The target is general secretion pathway protein GspB, from a candidate bacterial phylum.

Target sequence, possibly a single domain: MILEVLVYSERASERLVFISGQKYVEGQRVDGKFVLEAITEEGALLSHEGQRLLLSPRLNPYRPAGRAR

Starting antibody Fv, numbered sequentially along each chain: VH: QVQLQQSGPGLVKPSQTLSLTCGISGDSVSRKGQAWNWLRQSPSRGLEWLGRTDAYYSGDNDYAVSMKSRITINPDTSRNQFSLQLNSVTPEDTAVYYCARVNAYIQVRPLEIFDVWGRGTLVTVSS VL: QSVLTQPPSASGTPGQRVTISCSGSSSKTAGDGANWYQQVPGKPPKLLIYYNKIRESGVSDRFSGSKSGTSASLAISGLQSEDEADYYCEAVDDSLGEPVFGGGTKLTVL

Modelled complex:
Amino acid sequence: MILEVLVYSERASERLVFISGQKYVEGQRVDGKFVLEAITEEGALLSHEGQRLLLSPRLNPYRPAGRAR
Amino acid sequence: QVQLQQSGPGLVKPSQTLSLTCGISGDSVSRKGQAWNWLRQSPSRGLEWLGRTDAYYSGDNDYAVSMKSRITINPDTSRNQFSLQLNSVTPEDTAVYYCARVNAYIQVRPLEIFDVWGRGTLVTVSS
Amino acid sequence: QSVLTQPPSASGTPGQRVTISCSGSSSKTAGDGANWYQQVPGKPPKLLIYYNKIRESGVSDRFSGSKSGTSASLAISGLQSEDEADYYCEAVDDSLGEPVFGGGTKLTVL
Repeated sequence: MILEVLVYSERASERLVFISGQKYVEGQRVDGKFVLEAITEEGALLSHEGQRLLLSPRLNPYRPAGRAR
Repeated sequence: QVQLQQSGPGLVKPSQTLSLTCGISGDSVSRKGQAWNWLRQSPSRGLEWLGRTDAYYSGDNDYAVSMKSRITINPDTSRNQFSLQLNSVTPEDTAVYYCARVNAYIQVRPLEIFDVWGRGTLVTVSS
Repeated sequence: QSVLTQPPSASGTPGQRVTISCSGSSSKTAGDGANWYQQVPGKPPKLLIYYNKIRESGVSDRFSGSKSGTSASLAISGLQSEDEADYYCEAVDDSLGEPVFGGGTKLTVL
């Protein structure tokens, strides 16, 4: 699973993610078994059978040259 | 609703410093995750990204490789604005200059998404 | 030598569908995506679409985007006279880590 797009908003109805090419909103199932519990500024919080996973944009670093300073 | 208001002189002599200012309303220059950018547009070179500043992370500026020896972008939190200084200008620096915001709440790595733009300032470099 | 190549012009008549292509000189639009901007003469660029296909708030659903391999495309359906503008794609040059823009496409509505 790859978090491709993270759109956060203070209004929950505007939050969305794209995970492995598919759009999800809070409460929807991902990969048929994870529940998308929350969309946060840090990532997508997924859950399955009491275990939690934070799927973070940090898996795709976005400032390769600028951060070297 | 966020708006960017540009100001600065429209005529600069060769070898002098081009200076522009971008005022921000409806947002803060220091808001976490925001990047504040300068771009320019000319008929010969098209749209070019010049650089950005992130006032929240002090000293976290990033400049285009082609401009880096001549450019400075500074935030001013007290006036809620950010500036462009481009040294040693030539007629090839004649362009419409834009300030623009990258939206902190839309993360699509590695893309830079310029969601709000100033109206542009034509700067002519001529003797 | 633009990193992103667009046709310099495109045209259509009202009601038609027009597409505008954007091709990378490397495979950089393949996994990273592209953004699309509209520029009406005398105005700054306006964000239309980000990450290939996501419409910015307030943008008409007549605008759509797609990506196939290393190319991105903007489509405008139900063409209207107010769509006459310049259109730019934008992506990140992965060798420099910088935003780069295509050369632009001037759309004429006949």

All structures here, and all verdicts on whether a swap helps binding, are computed rather than measured.

Round 1 makes heavy D54Q, and its predicted affinity comes out about even with the starting design. The swap trades a CDR-H2 carboxylate for a longer, neutral amide. Neither version can be placed reliably on the target, so there are no contacts to interpret. The starting design remains the baseline.

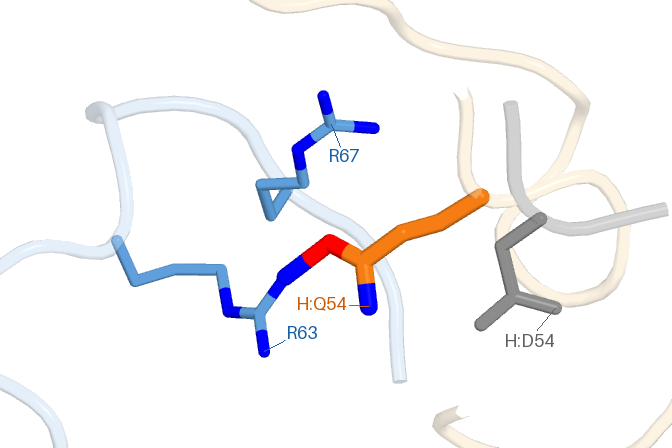
Heavy D54Q, with the old side chain in gray, the new one in orange, and target Arg63 and Arg67 in blue. Throughout, dashed lines are the polar contacts of just the one model drawn; only those that persist from model to model count as bonds in the text.

Round 2 pairs light G31Y with light K53E, and the modeled complex suggests tighter binding than the baseline. The antibody now takes up a defined position, with light Glu53 in CDR-L2 lying against target Phe18. Light Tyr31 in CDR-L1 finds no lasting partner. The contact makes position 53 the more obvious contributor, but this round cannot separate the swaps. Both enter the baseline.

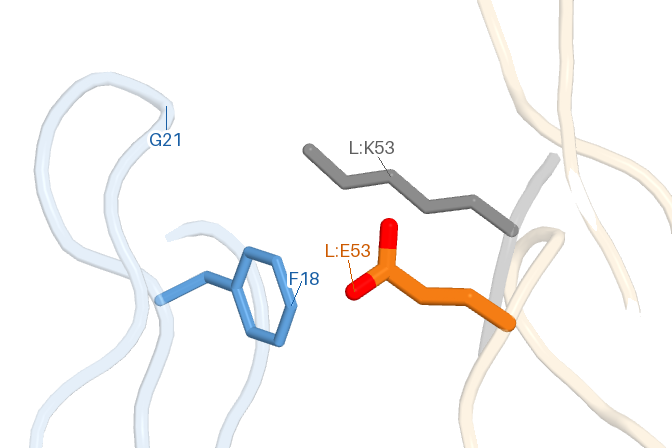
Light K53E, with target Phe18 and Gly21.

Round 3 makes heavy R109Y, and the predicted interface is more stable. In CDR-H3, the arginine rests against target Arg58 and Leu59, while the tyrosine lies along target Leu59 and Asn60. A neutral ring plausibly covers this loop without the cost of holding positive charges together. Heavy Tyr109 is carried forward.

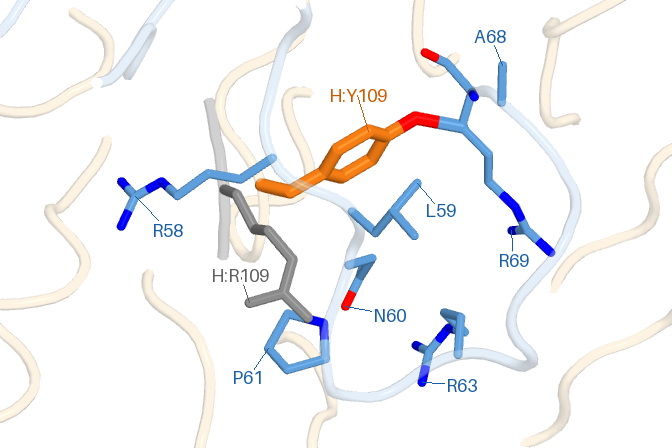
Heavy R109Y, with target residues including Arg58, Leu59, Asn60 and Pro61.

Round 4 makes heavy P110F, whose predicted affinity comes out ahead of the baseline. The CDR-H3 proline touches target Pro61 and Tyr62, whereas the phenylalanine has no consistent contact. The antibody shifts, however: heavy Arg52 gains a hydrogen bond to the backbone of target Tyr62, heavy Asp54 and Tyr57 meet target Pro64, and light Val92 leaves target Tyr62. The benefit seems indirect, perhaps because releasing proline's backbone constraint lets CDR-H2 settle against the target. The swap joins the baseline.

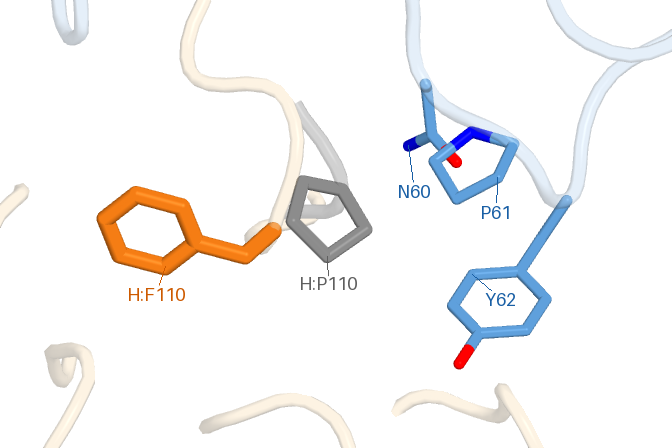
Heavy P110F, with target Asn60, Pro61 and Tyr62.

Round 5 makes light D94I, which loosens binding in the modeled complex. The CDR-L3 aspartate only grazes target Tyr62, and isoleucine sits more fully against it. Heavy Gly33 and Tyr109 also gain contacts. But heavy Arg52 loses target Tyr62 and Arg63 and ends up near the like charge of target Arg67, while heavy Asp54 leaves target Pro64. The disturbance to CDR-H2 may outweigh the local gain, and the baseline stands.

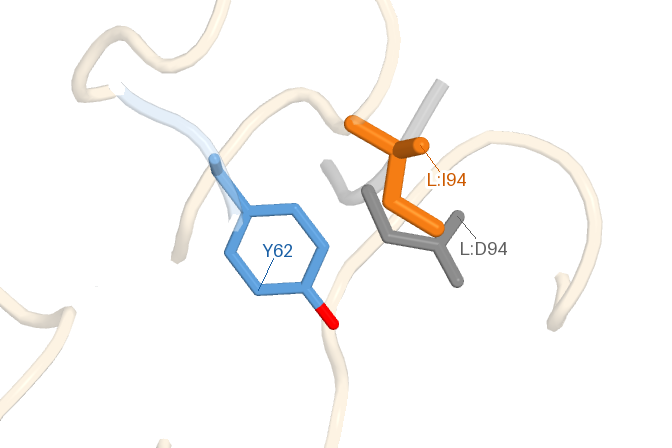
Light D94I, with target Tyr62.

Round 6 makes heavy I106L, and the interface is predicted to be far less stable. Either isomer contacts target Val7 from CDR-H3, but with leucine the antibody moves. Heavy Asn61 and Gln107 pick up contacts, while heavy Arg52, Asp54 and Tyr57 lose theirs with target Tyr62, Pro64 and Ala65, respectively. Isoleucine branches next to the backbone and favors an extended chain, which may matter alongside a target strand. It stays.

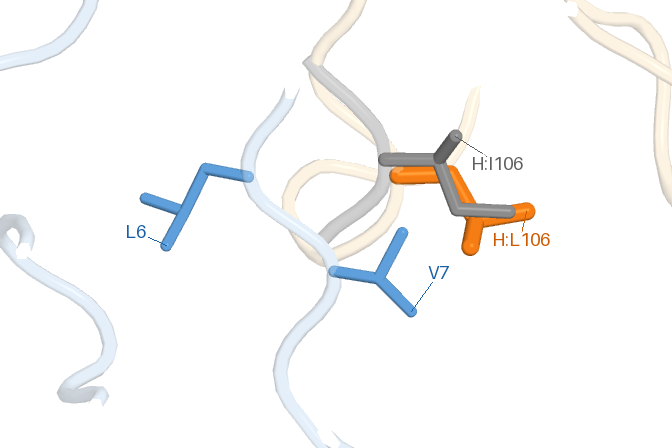
Heavy I106L, with target Leu6 and Val7.

Round 7 makes light E53G, and predicted affinity falls far behind the baseline. Removing the side chain removes the contact with target Phe18. Elsewhere, heavy Arg52 exchanges its hold on target Tyr62 and Arg63 for proximity to the positive target Arg67 and Arg69, and heavy Asp54 leaves target Pro64. A new salt bridge from heavy Asp62 to target Arg63 does not appear to compensate. The glutamate may help seat the whole antibody, and it is kept.

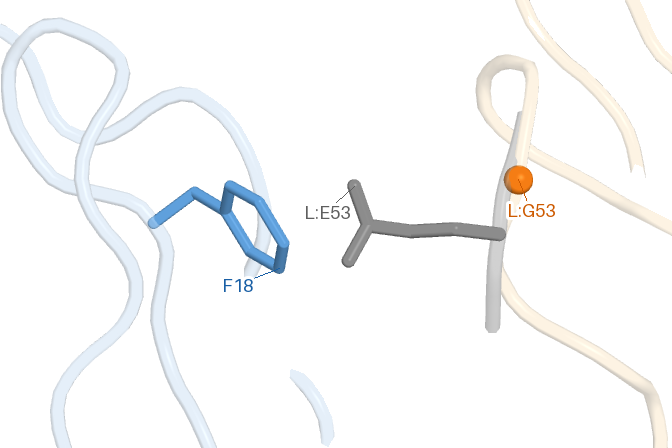
Light E53G, with target Phe18.

Round 8 makes heavy A35W, and the model points to looser binding. The CDR-H1 alanine just reaches target Arg63, while tryptophan lies firmly against it. Light Val92 regains target Tyr62, but heavy Tyr57 slides from target Pro64 and Ala65 to Arg67, and heavy Asp54 also loses target Pro64. The large ring probably displaces a better arrangement nearby, so the swap is dropped.

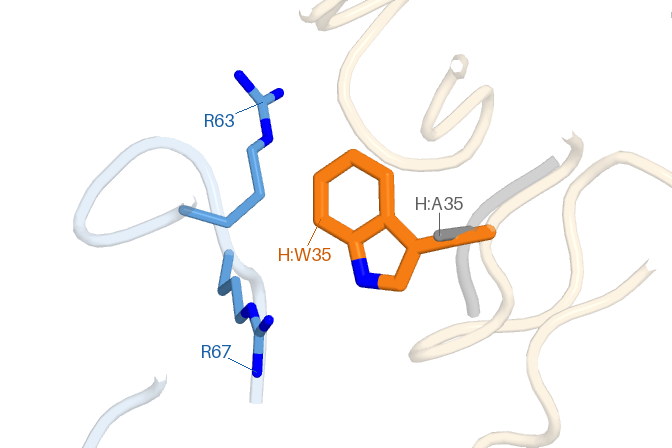
Heavy A35W, with target Arg63 and Arg67.

Round 9 makes heavy R52I, leaving the predicted interface about as stable as before. The CDR-H2 arginine hydrogen-bonds to the backbone of target Tyr62 but also presses against the like-charged target Arg63. Isoleucine merely brushes target Arg69. Heavy Asp54 and Tyr57 lose contacts at target Pro64 and Ala65, while gains include a salt bridge from heavy Glu112 to target Arg69. Relief of repulsion and the new contacts may balance the losses, so losing these CDR-H2 contacts is not always costly. The baseline keeps arginine.

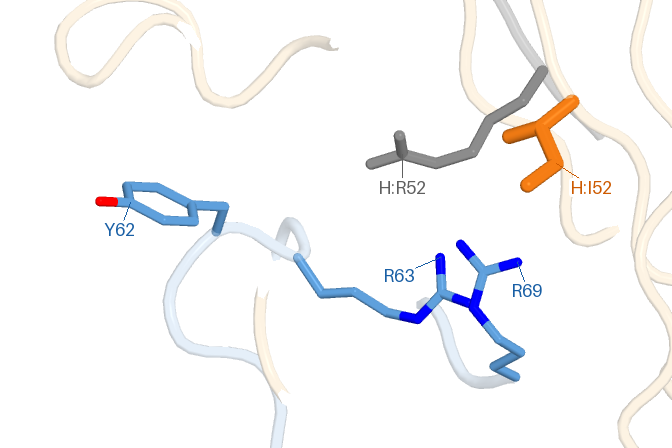
Heavy R52I, with target Tyr62, Arg63 and Arg69.

Round 10 makes light E53K, restoring the starting residue, and predicted affinity comes out far behind. Lysine still lies against target Phe18. Light Tyr51 gains a hydrogen bond to target Glu4 and heavy Asp60 leans on target Arg67, while heavy Arg52 loses its backbone bond and heavy Asp54 and Tyr57 leave target Pro64. Because light Tyr31 is still present, this isolates a benefit from the glutamate of round 2. Charge may be the reason, although the glutamate shows no salt bridge to the target. The reversal is discarded.

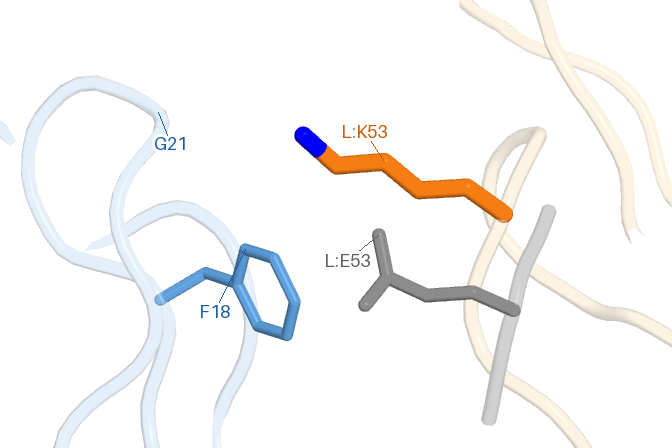
Light E53K, with target Phe18 and Gly21.

Round 11 makes heavy V108W, and modeling suggests much looser binding. The CDR-H3 valine fits against target Val5, but with tryptophan the antibody no longer has a reliable placement at all. The likely cause is that an indole is too bulky where the loop runs close to the target strand. Valine remains.

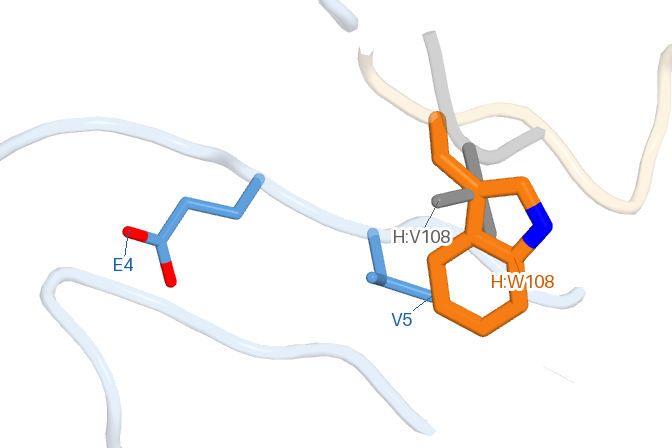
Heavy V108W, with target Glu4 and Val5.

Round 12 makes heavy L111I, and the computed interface is far less stable. Leucine in this CDR-H3 position makes only glancing contact with target Asn60. The isoleucine variant bonds to that residue through its own backbone, but heavy Tyr109 loses the hydrogen bond it makes to target Arg58 in the baseline. Branching near the backbone may strain the loop here, though these modest contact changes do not explain so large a drop. Leucine is retained.

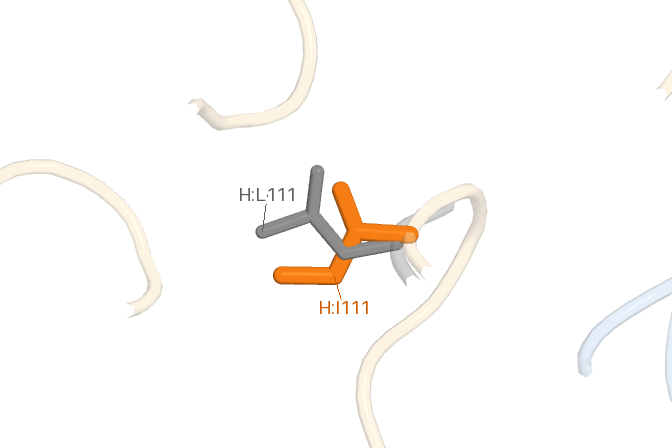
Heavy L111I, with no target residue near enough to be drawn.

Round 13 makes light E53I, and its predicted affinity trails the baseline. Isoleucine preserves the contact with target Phe18, while the backbone of heavy Leu111 gains a bond to target Asn60 and light Val92 meets target Tyr62. The contacts alone do not account for the loss. Taken with the larger penalties for glycine and lysine, it suggests that both covering the ring and carrying a negative charge help. Glutamate stays.

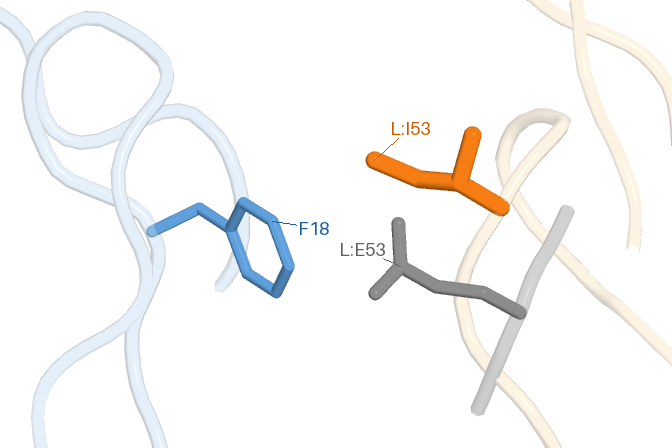
Light E53I, with target Phe18.

Round 14 makes heavy Y109R, and the modeled complex indicates weaker binding. In the current baseline, tyrosine hydrogen-bonds to target Arg58 and lies across target Arg58, Leu59 and Pro61. Arginine gains a backbone pairing with target Glu4 but brings its charge beside target Arg58. The salt bridges from heavy Asp60 and Asp62 to target Arg67 disappear, as does the contact of heavy Tyr57 with target Pro64. This agrees with the repulsion inferred in round 3, and tyrosine is kept.

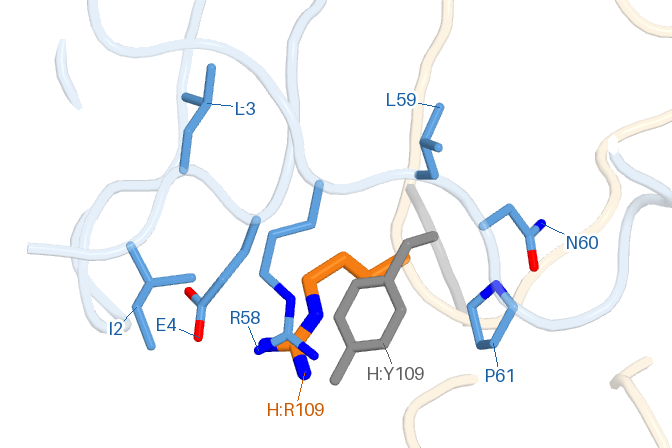
Heavy Y109R, with target residues including Glu4, Arg58, Leu59 and Pro61.

Round 15 combines heavy Q107N with light S57D, and the interface is expected to be much less stable. In CDR-H3, asparagine keeps the backbone pairing with target Leu6 but loses glutamine's close fit against it and the hydrogen bond to the backbone of target Glu41. In CDR-L2, serine's hydrogen bond to target Glu14 gives way to an acid facing an acid. Shorter reach and repulsion are both plausible costs, and their shares cannot be separated. Neither swap is kept.

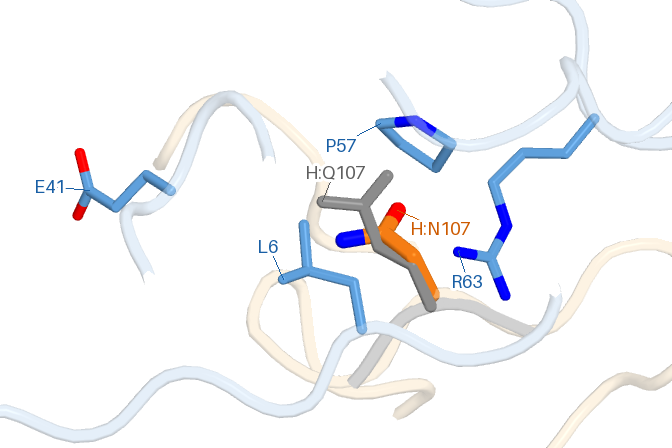
Heavy Q107N, with target Leu6, Glu41, Pro57 and Arg63.

Round 16 makes light Y51F, and predicted affinity lands far behind the baseline. Both rings rest on target Val5 and Phe18 from CDR-L2, and the visible loss is a remote one, between heavy Tyr57 and target Pro64. The hydroxyl appears important, but it makes no hydrogen bond to the target in the baseline, and the contacts leave its role unexplained. Tyrosine remains.

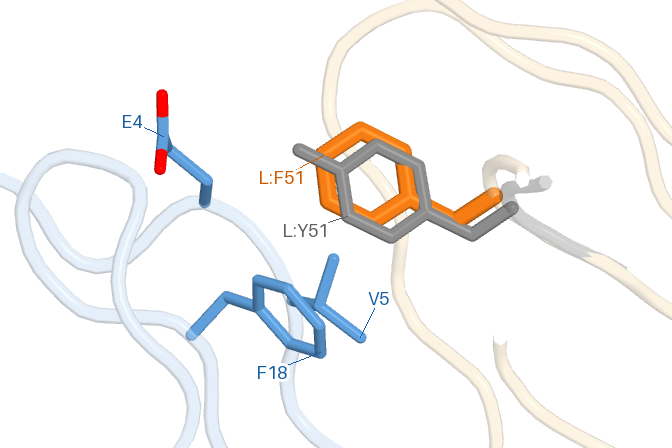
Light Y51F, with target Glu4, Val5 and Phe18.

Round 17 makes light D94F, which the model suggests loosens binding. The faint contact between the CDR-L3 aspartate and target Tyr62 is lost, and phenylalanine finds no stable replacement. Since isoleucine also loses ground here, the position may be better served by a small, polar side chain that tolerates solvent. The baseline is unchanged.

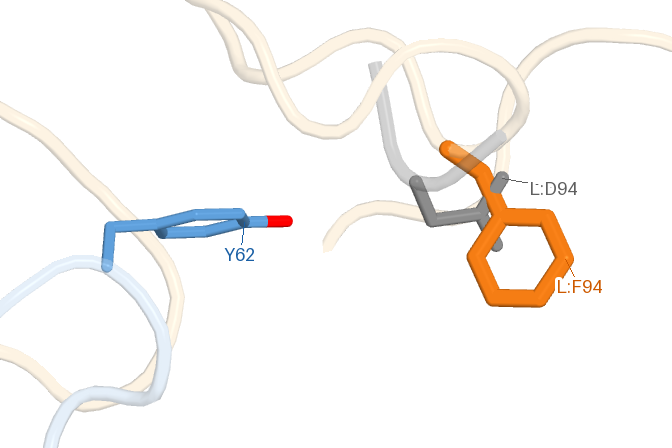
Light D94F, with target Tyr62.

Round 18 combines heavy Y105K with heavy Q107W, and the predicted interface is less stable. Both CDR-H3 positions keep their backbone pairing, with target Tyr8 and Leu6 respectively, but both lose their hydrogen bonds to target Glu41. Lysine still touches target Tyr8, and tryptophan spreads over target Leu3 through Leu6 and Pro57. The antibody shifts, taking heavy Arg52 away from target Tyr62 and Arg63 toward target Arg67, which gains a salt bridge with heavy Glu112. Broader contact seems not to repay the lost polar bonds, though neither swap can be blamed alone. Both are dropped.

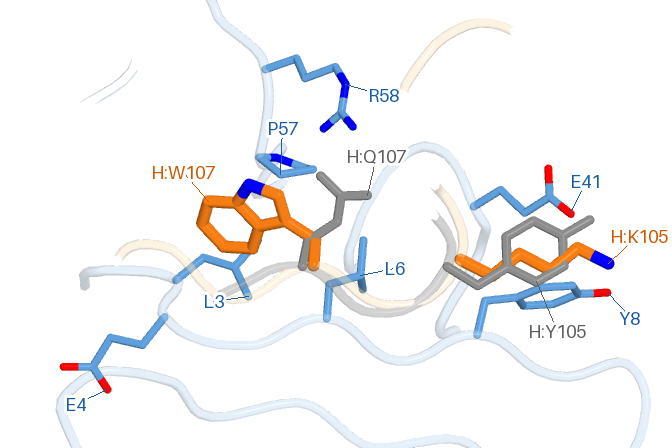
Heavy Y105K and Q107W, with target residues including Leu6, Tyr8, Glu41 and Pro57.

The best design is the baseline set in round 4, carrying light G31Y and K53E with heavy R109Y and P110F. It is predicted to bind far better than the start, and its interface is modeled with confidence.

Its sequence is: VH: QVQLQQSGPGLVKPSQTLSLTCGISGDSVSRKGQAWNWLRQSPSRGLEWLGRTDAYYSGDNDYAVSMKSRITINPDTSRNQFSLQLNSVTPEDTAVYYCARVNAYIQVYFLEIFDVWGRGTLVTVSS VL: QSVLTQPPSASGTPGQRVTISCSGSSSKTAYDGANWYQQVPGKPPKLLIYYNEIRESGVSDRFSGSKSGTSASLAISGLQSEDEADYYCEAVDDSLGEPVFGGGTKLTVL

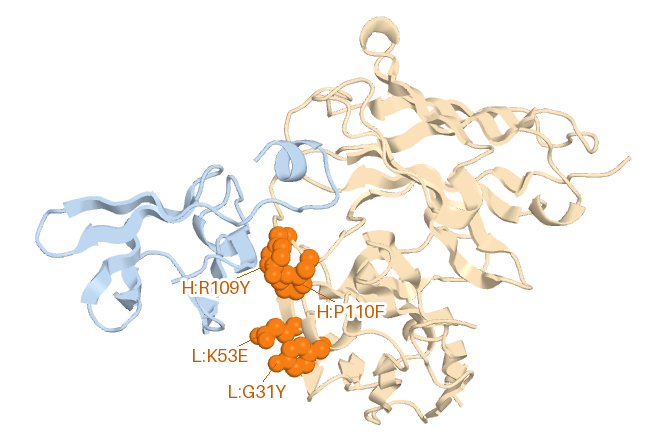
The whole final complex, with the target in pale blue, the antibody in pale orange, and side chains that differ from the start as orange spheres.

The predictions favor a binder that lays CDR-H3 along the target's Val5 to Tyr8 stretch. Heavy Tyr105 and Gln107 pair with its backbone and have the polar reach to bond with target Glu41. Heavy Ile106 and Val108 supply compact, beta-branched side chains against target Val7 and Val5. Beside target Arg58, heavy position 109 prefers neutral tyrosine to arginine. Phenylalanine beats proline at heavy 110 and leucine beats isoleucine at heavy 111, apparently through loop shape.

On the light chain, the models favor Tyr51 with its hydroxyl intact and a glutamate at 53, both against target Phe18. Light Tyr50 and Ile54 extend the hydrophobic cover to target Val7 and Leu16, and light Ser57 offers target Glu14 a neutral hydrogen bond. The value of light Tyr31 alone is untested.

Toward the target's C terminus, the modeled interface meets arginines with acids: heavy Glu112 with target Arg63, and heavy Asp60 and Asp62 with target Arg67. None of these acids is tested by a swap. Heavy Asp54 and Tyr57 cover target Pro64, while heavy Arg52 appears replaceable.

The predictions argue against tryptophan-sized bulk at heavy 35 or 108, hydrophobic replacements for light Asp94, and new like-charge pairs at target Arg58 or, less certainly, Glu14. They also discourage treating a conservative swap as safe or an added contact as a gain, since moving one methyl group or removing one hydroxyl can sharply lower predicted binding.